Design review of a minibinder against dihydrofolate reductase

The target is dihydrofolate reductase: MMSHIVAMDENRVIGKDNGLPWHLPADLAYFKRVTMGHAIVMGRKTFEAIGRPLPGRENIVVTRNRSFRPEGCLVLHSLDEVKQWAAGRNDEEVFIIGGAELFQATMPLADRLYVTKIFASFPGDTFYPPISEQEWEIVSYTQGTIDEKNRYDHAFLIYERKTGRA

The starting design is a 71-residue minibinder: SKKDKLEVQDIHGKMYQYLMENGFKKEANTLANLYEKYRNKSKKIVLSIFKKFASKLPGEHSKALFDIIDN

This is the structural model for those sequences.
């Protein structure tokens, strides 16, 4: 089972200058809680922005650079390798965590989207693909709380792919 | 307006919580999909959609949802 996990603003911005344009600790805590004990799959730029393998998770980096050998990670070199690797996981939930190119390439394969919507607009250079309402439906909605540490209005949404058999 | 959007957000949150607490998970998620589709419309339009949704629930639950919308 392949899932995306992402935080985005009202215009689907997910990044600026190899980082997040916002500070939202509740989203970081949510990300950790949802992904803990699971495999996480990321592009090389996302791995370098994080700076190290995330503890308690299986860290997979996707890059065409066959010489890239970060300690503590499994490296895959193509979308086909990601597909084959995921198929061997006995329906375990695996998380695509970015960046934008990997989200776009894996969208046709995803079964579930964990989307933190931040109800604000930020300058950004990196975007999540549009979420088609014909293909995806909300199955969970959790309103986030604004407080001193979490200064942006936000909600945690889970989407599941609509079935053609319903 | 920003004040209108926050008011509608609060109403949606209370309706969603009520439905979840009373075992209407499917209906709660239907409401969430409607809200996400129409949240950028005016307060008048979004609350009209919420009222139409509320009218489809069984008697006591419909009344509870209208009380949330109207207060």
């Amino acid at each position: 089972m392949m899932s995306h996990i992402v935080a985005m603003d009202e215009n689907r911005v997910i990044g600026k200058d190899n980082g997040l344009p916002w500070h939202l600790p509740a989203d970081l805590a949510y990300f950790k809680r949802v992904t803990m004990g699971h495999a996480i799959v990321m592009g090389r730029k996302t791995f370098e922005a994080i700076g190290r393998p995330l503890p308690g998770r299986e860290n997979i980096v996707v890059t065409r650079n066959r010489s890239f050998r970060p300690e503590g990670c499994l490296v895959l070199h193509s979308l086909d390798e990601v597909k084959q690797w995921a198929a061997g996981r006995n329906d375990e939930e695996v998380f695509i965590i970015g960046g934008a190119e990997l989200f776009q390439a894996t969208m046709p394969l995803a079964d579930r989207l964990y989307v933190t919507k931040i109800f604000a607009s930020f300058p950004g250079d990196t975007f999540y693909p549009p979420i088609s309402e014909q293909e995806w439906e909300i199955v969970s909605y959790t309103q986030g709380t604004i407080d001193e540490k979490n200064r942006y209005d936000h909600a945690f949404l889970i989407y599941e792919r609509k079935t053609g058999r319903a | 307006s920003k004040k209108d959007k926050l008011e509608v957000q609060d109403i949606h949150g209370k309706m969603y919580q009520y439905l979840m607490e009373n075992g209407f998970k499917k209906e709660a998620n239907t409401l969430a999909n409607l809200y996400e589709k129409y949240r950028n419309k005016s307060k008048k339009i979004v609350l009209s959609i919420f009222k139409k949704f509320a009218s489809k629930l069984p008697g006591e639950h419909s009344k509870a949802l209208f009380d949330i919308i109207d207060n």

All structures and mutation effects described here come from computation, and none is measured experimentally.

Round 1. The double mutation N29V/R39I is predicted to weaken binding relative to the parent, meaning the best design so far, here the starting one. Both positions lie on binder helix 2. Asn29 rests against the target's Val139 and hydrogen bonds to its backbone, while Arg39 lies against the target's Phe119 and hydrogen bonds to its Tyr141. Neither new side chain can form such bonds, which may explain the loss. However, the variant cannot be placed reliably on the target, and this round does not separate the two mutations.

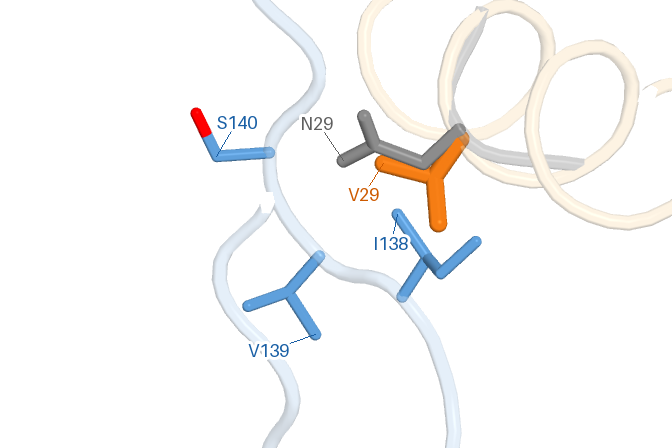
N29V overlaid on the parent's pose near target Ile138, Val139 and Ser140, with the old side chain in gray, the new one in orange and target residues in blue. The close-ups each come from a single predicted structure, whose polar contacts are dashed; the text counts only contacts that most of the models share.

Round 2. With E36Q, the design is less likely to bind, by the model. Glu36, on binder helix 2, forms a salt bridge with the target's Lys117 and touches its Ile138. Glutamine has nearly the same shape and remains polar, but carries no charge, so it plausibly gives up the attraction to the lysine while adding nothing in exchange. The variant's own contacts are too uncertain to check this.

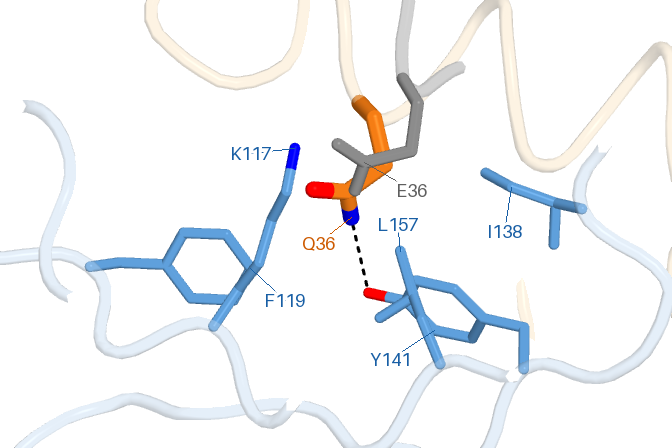
E36Q with target Lys117, Phe119, Ile138, Tyr141 and Leu157.

Round 3. The predicted effect of Q9T/R39F is negative. Gln9, on binder helix 1, leans on the target's Gln143 and hydrogen bonds to its Asp153. Threonine may be too short to reach these partners, and phenylalanine at binder position 39 cannot reproduce the arginine's hydrogen bond to target Tyr141. Either change could be responsible, and no dependable pose emerges to tell them apart.

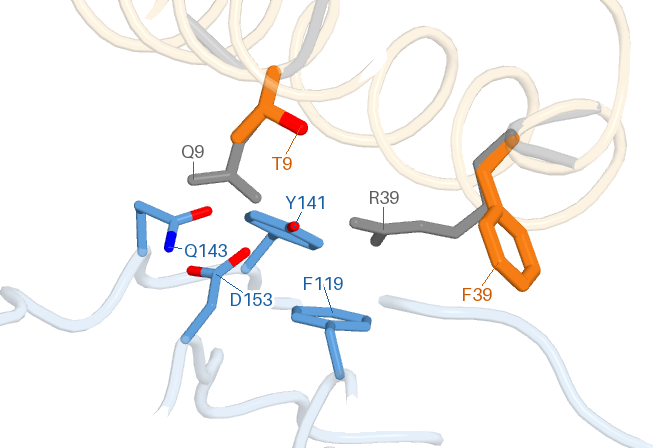
Q9T/R39F overlaid on the parent's pose, with target Phe119, Tyr141, Gln143 and Asp153.

Round 4. N33I/R39Y is predicted to destabilize the complex. Asn33, on binder helix 2, contacts the target's strand residue Ile138 and hydrogen bonds to its backbone, which an isoleucine side chain cannot do. Tyrosine at binder position 39 can still donate a hydrogen bond, but it lacks the charge and flexibility of arginine. How the variant docks is unclear, as is each mutation's share of the loss.

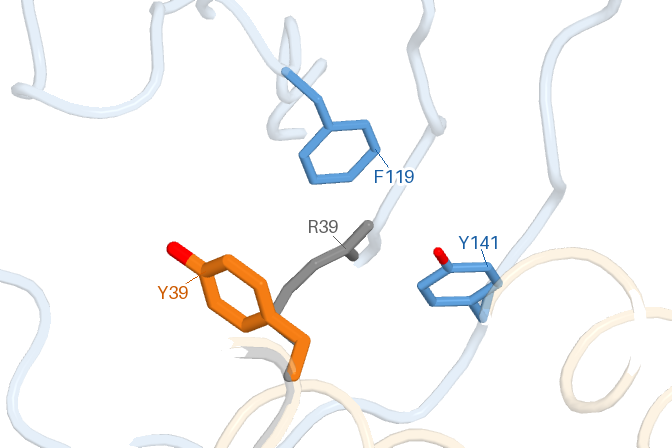
R39Y overlaid on the parent's pose, beside target Phe119 and Tyr141.

Round 5. Under L6Y/Q9V, the modelled interface deteriorates. On binder helix 1, Leu6 only grazes the target's Asp153, whereas Gln9 hydrogen bonds to it. Valine removes the amide that makes this bond, and tyrosine adds a bulky ring at the margin of the site. No trustworthy pose is obtained. Both replacements of Gln9 are consistent with a useful role for its long polar side chain, but each comes with a second mutation.

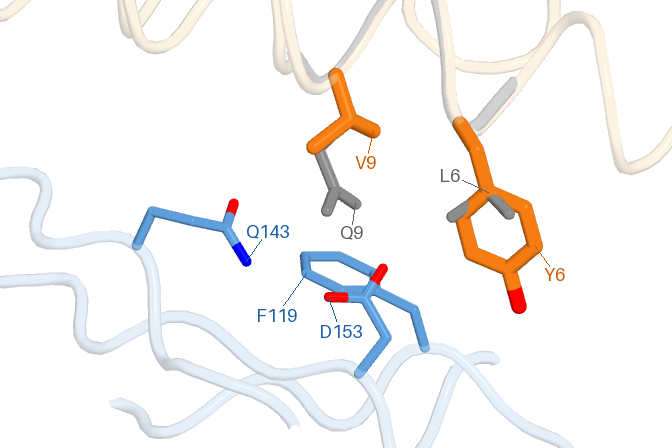
L6Y/Q9V overlaid on the parent's pose, with target Phe119, Gln143 and Asp153.

Round 6. Y35F leaves predicted binding about the same, and the parent is retained. Tyr35, on binder helix 2, sits against the target's Tyr141, and phenylalanine keeps that contact. Since the two side chains differ only by a hydroxyl, the ring appears to be the useful part.

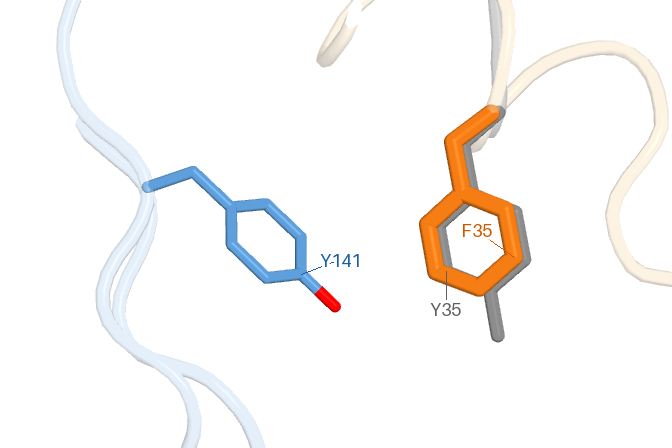
Y35F beside target Tyr141.

Round 7. The model rates H12Q as less likely to bind than the parent. His12 reaches from binder helix 1 to lie against the target's Tyr141. Glutamine offers similar hydrogen bonding groups, but replaces a flat, rigid ring with a flexible chain. The ring probably makes a better partner for the tyrosine, although the variant's placement is too doubtful to show what glutamine does instead.

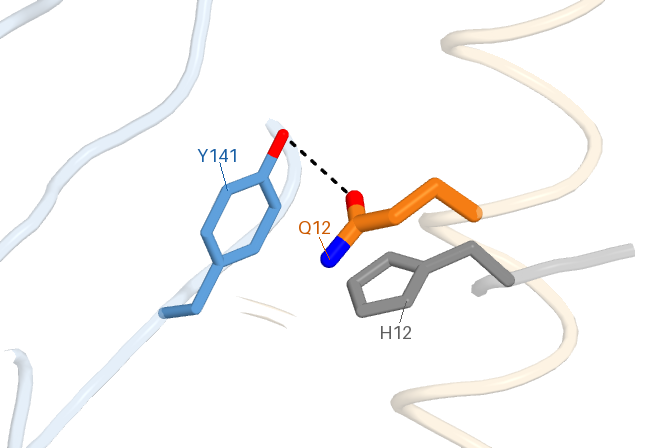
H12Q beside target Tyr141.

Round 8. K37L is predicted to weaken binding. Lys37, on binder helix 2, makes only glancing contact with Glu133 in a target loop, and the variant has no well-defined pose, so the contacts do not explain the result. One possibility is that a hydrophobic side chain is poorly suited to this peripheral spot near an acidic residue.

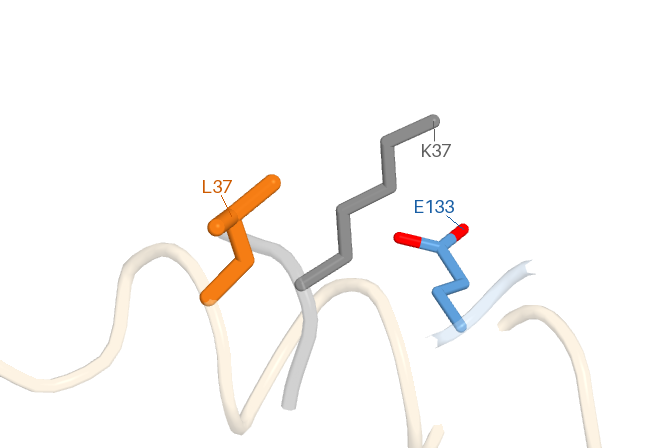
K37L near target Glu133.

Round 9. For N33Q/R39V, the predicted effect is negative. Glutamine preserves the amide of binder Asn33 but moves it outward by one carbon, which could spoil the hydrogen bond to the backbone of target Ile138. Valine at binder position 39 has much less reach toward the target's Phe119 and cannot hydrogen bond to its Tyr141. With two changes and an uncertain pose, both explanations remain tentative.

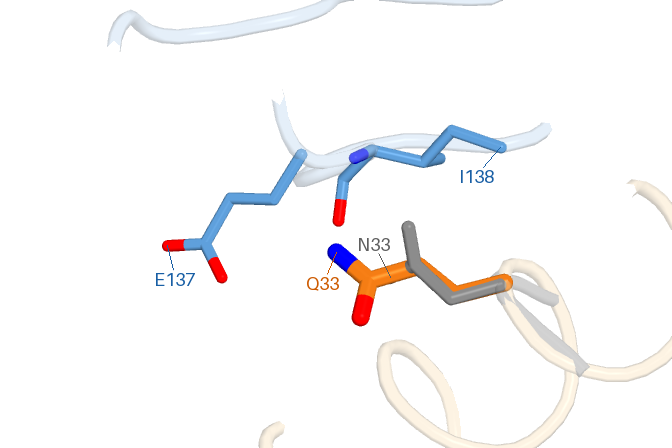
N33Q overlaid on the parent's pose, near target Glu137 and Ile138.

Round 10. On its own, R39I is predicted to destabilize the complex. The variant is not docked with any certainty, but a short, branched hydrocarbon seems a poor substitute for binder Arg39, which both touches target Phe119 and hydrogen bonds to target Tyr141. This mutation could be enough to account for round 1, so that round says little about N29V. Losing the arginine may also contribute in rounds 3, 4 and 9.

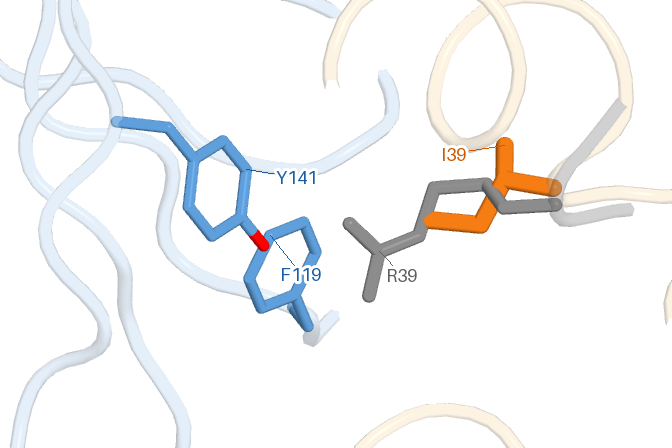
R39I overlaid on the parent's pose, beside target Phe119 and Tyr141.

Round 11. The predicted effect of K37H is roughly neutral, and the mutation is not adopted. Binder Lys37 has little contact with target Glu133 to lose, and where the histidine sits is unresolved. Set beside K37L, the result suggests that this position tolerates another polar side chain more readily than a purely hydrophobic one.

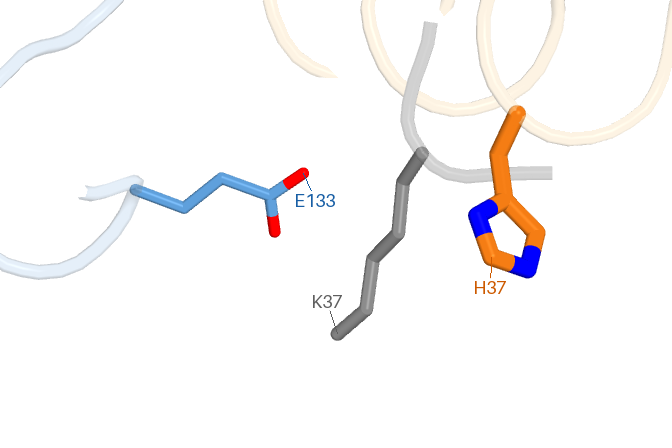
K37H near target Glu133.

Round 12. The modelled interface deteriorates with N33L. Leucine is close to binder Asn33 in size and branching, but lacks the amide that bonds to the backbone of target Ile138. Although the variant yields no reliable pose, this single change shows that the position matters in the current parent. A need for a precisely placed polar group would also fit the isoleucine and glutamine variants.

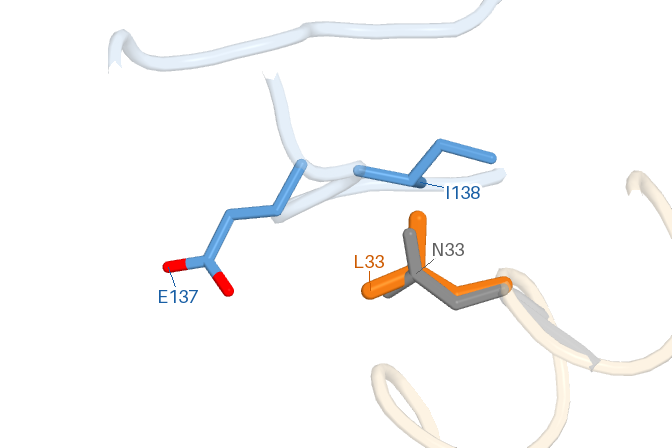
N33L overlaid on the parent's pose, near target Glu137 and Ile138.

Round 13. Y35E makes the design less likely to bind, by the model. The mutation takes away the binder ring that meets target Tyr141 and substitutes a carboxylate, which is costly to shield from water. The resulting geometry is uncertain. Given that phenylalanine is tolerated here, the likely requirement is a broad, nonpolar surface against the target's tyrosine.

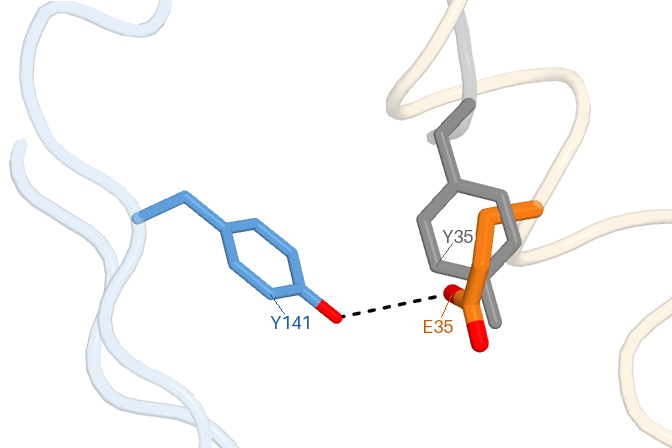
Y35E beside target Tyr141.

Round 14. Y16F is predicted to strengthen binding greatly, and this variant becomes the parent. Tyr16, on binder helix 1, touches the target's Tyr141 and hydrogen bonds to its backbone. Phe16 gives up that bond and spreads its contacts over target Ile138, Ser140 and Tyr141 as the binder shifts position. Binder Lys5 now meets target Asp153 in a salt bridge, and binder Met20 reaches target Val139. In exchange, binder Asn29 loses its contact and hydrogen bond with Val139, and bonds to the backbone of target Ile138 in place of binder Asn33. The hydroxyl may have been holding the binder in a less favorable arrangement. The same substitution is neutral at position 35, so the value of a hydroxyl evidently depends on its surroundings.

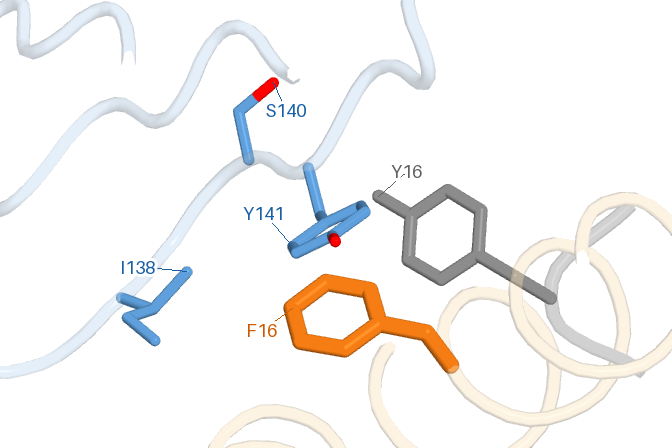
Y16F with target Ile138, Ser140 and Tyr141.

Round 15. With N29S, the modelled interface improves, and the mutation joins Y16F in the parent. On binder helix 2, Ser29 does what Asn29 does in the shifted pose: it touches target Glu137 and Ile138 and hydrogen bonds to the Ile138 backbone. The differences lie elsewhere. Binder Phe16 adds a contact with target Val139, binder Ala32 trades target Tyr141 for Ile138, and binder Asn33 exchanges a hydrogen bond to target Glu133 for a packing contact. Binder Lys5 also loses its close packing against target Asp153. A reasonable inference is that the smaller serine keeps the backbone bond while letting the helix settle against the strand.

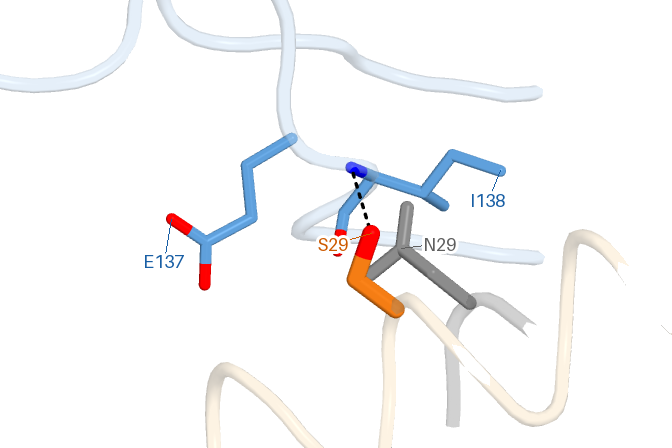
N29S with target Glu137 and Ile138.

Round 16. E36L/K51R is predicted to stabilize the complex, and both mutations are carried forward. In the parent, binder Glu36 forms a salt bridge with target Lys117, touches target Phe119 and Tyr141, and hydrogen bonds to that tyrosine. Leu36 lies against all three without the polar bonds, and binder Arg39 loses hydrogen bonds to target Tyr141 and Gln143. Two aromatic rings and the hydrocarbon stem of a lysine should suit leucine, which may offset the lost charge in a way that glutamine cannot, although E36Q was tried on a different parent. Position 51, on binder helix 3, has no persistent target contact as either lysine or arginine. Neither mutation is tested alone, so the gain belongs to the pair.

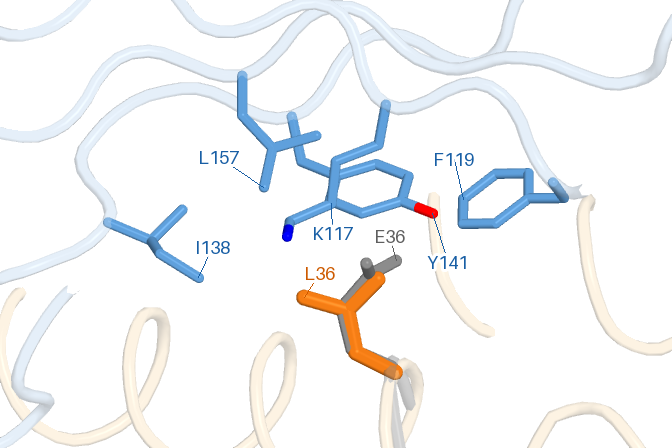
E36L with target Lys117, Phe119, Ile138, Tyr141 and Leu157.

Round 17. K26R produces no appreciable change in predicted binding, so the parent keeps its lysine. At this position on binder helix 2, either side chain merely brushes the target's Glu137. Swapping one long, positive residue for another at the rim presumably alters little that the target encounters.

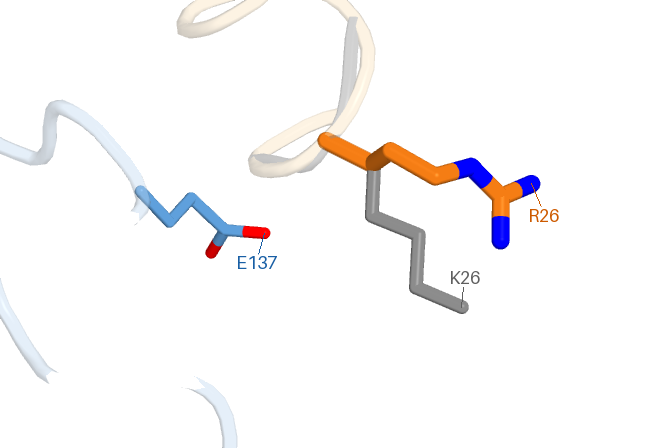
K26R near target Glu137.

Round 18. The predicted effect of S29R is strongly negative, and the parent stands. Binder Ser29 sits against target Glu137 and Ile138, close enough to bond to the latter's backbone. Arginine could in principle pair with the glutamate, but it is probably too large for this close approach and unlikely to preserve the backbone bond. The model finds no convincing placement for the variant, so crowding remains an inference.

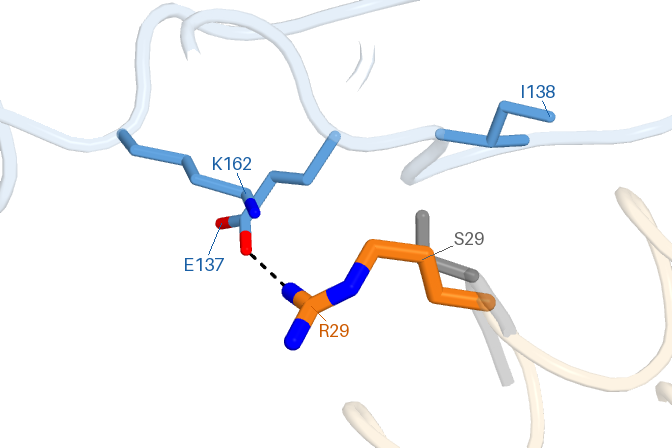
S29R with target Glu137, Ile138 and Lys162.

The best design overall comes from round 16 and carries Y16F/N29S/E36L/K51R. By the model, it is far more likely to bind than the starting design, and its interface is predicted with confidence.

Its sequence is: SKKDKLEVQDIHGKMFQYLMENGFKKEASTLANLYLKYRNKSKKIVLSIFRKFASKLPGEHSKALFDIIDN

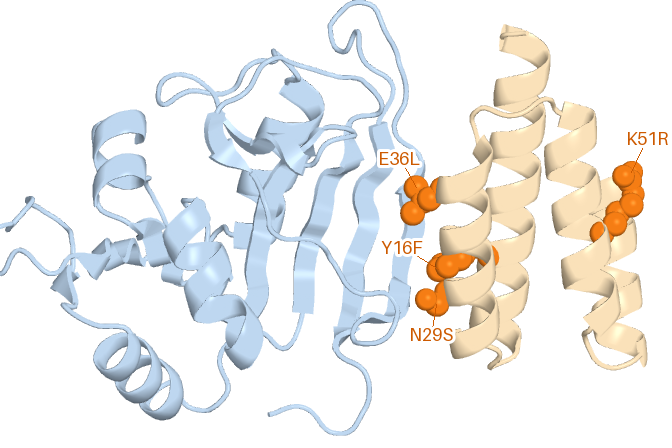
The whole final complex, with the target in pale blue, the binder in pale orange and the side chains that differ from the start as orange spheres.

The predictions favor a binder that covers the target strand from Ile138 to Tyr141 with largely nonpolar surface. Phenylalanine at binder position 16 is the clearest preference, spanning that whole stretch and faring far better than tyrosine. Binder Met20 and Ala32, neither of them varied, add contacts with target Val139 and Ile138, respectively. Around target Tyr141, the model favors rings at binder positions 12 and 35, with tyrosine or phenylalanine about equally acceptable at 35. Leucine at 36, supported only in combination with K51R, extends the covered patch to target Lys117 and Phe119.

Polar side chains are favored at the ends of this patch. Binder position 29 does best with a small residue that can bond to the backbone of target Ile138. Binder Arg39, which in the final design touches target Phe119 and forms a salt bridge with target Asp153, is worth keeping, as are binder Asn33 and, on weaker evidence, Gln9. The predictions argue against a residue as large as arginine at 29, glutamine at 12 or 36, glutamate at 35, leucine at 33 or 37, and isoleucine at 39. Apart from the first, these cautions come from the starting design and may not all carry over to the shifted pose.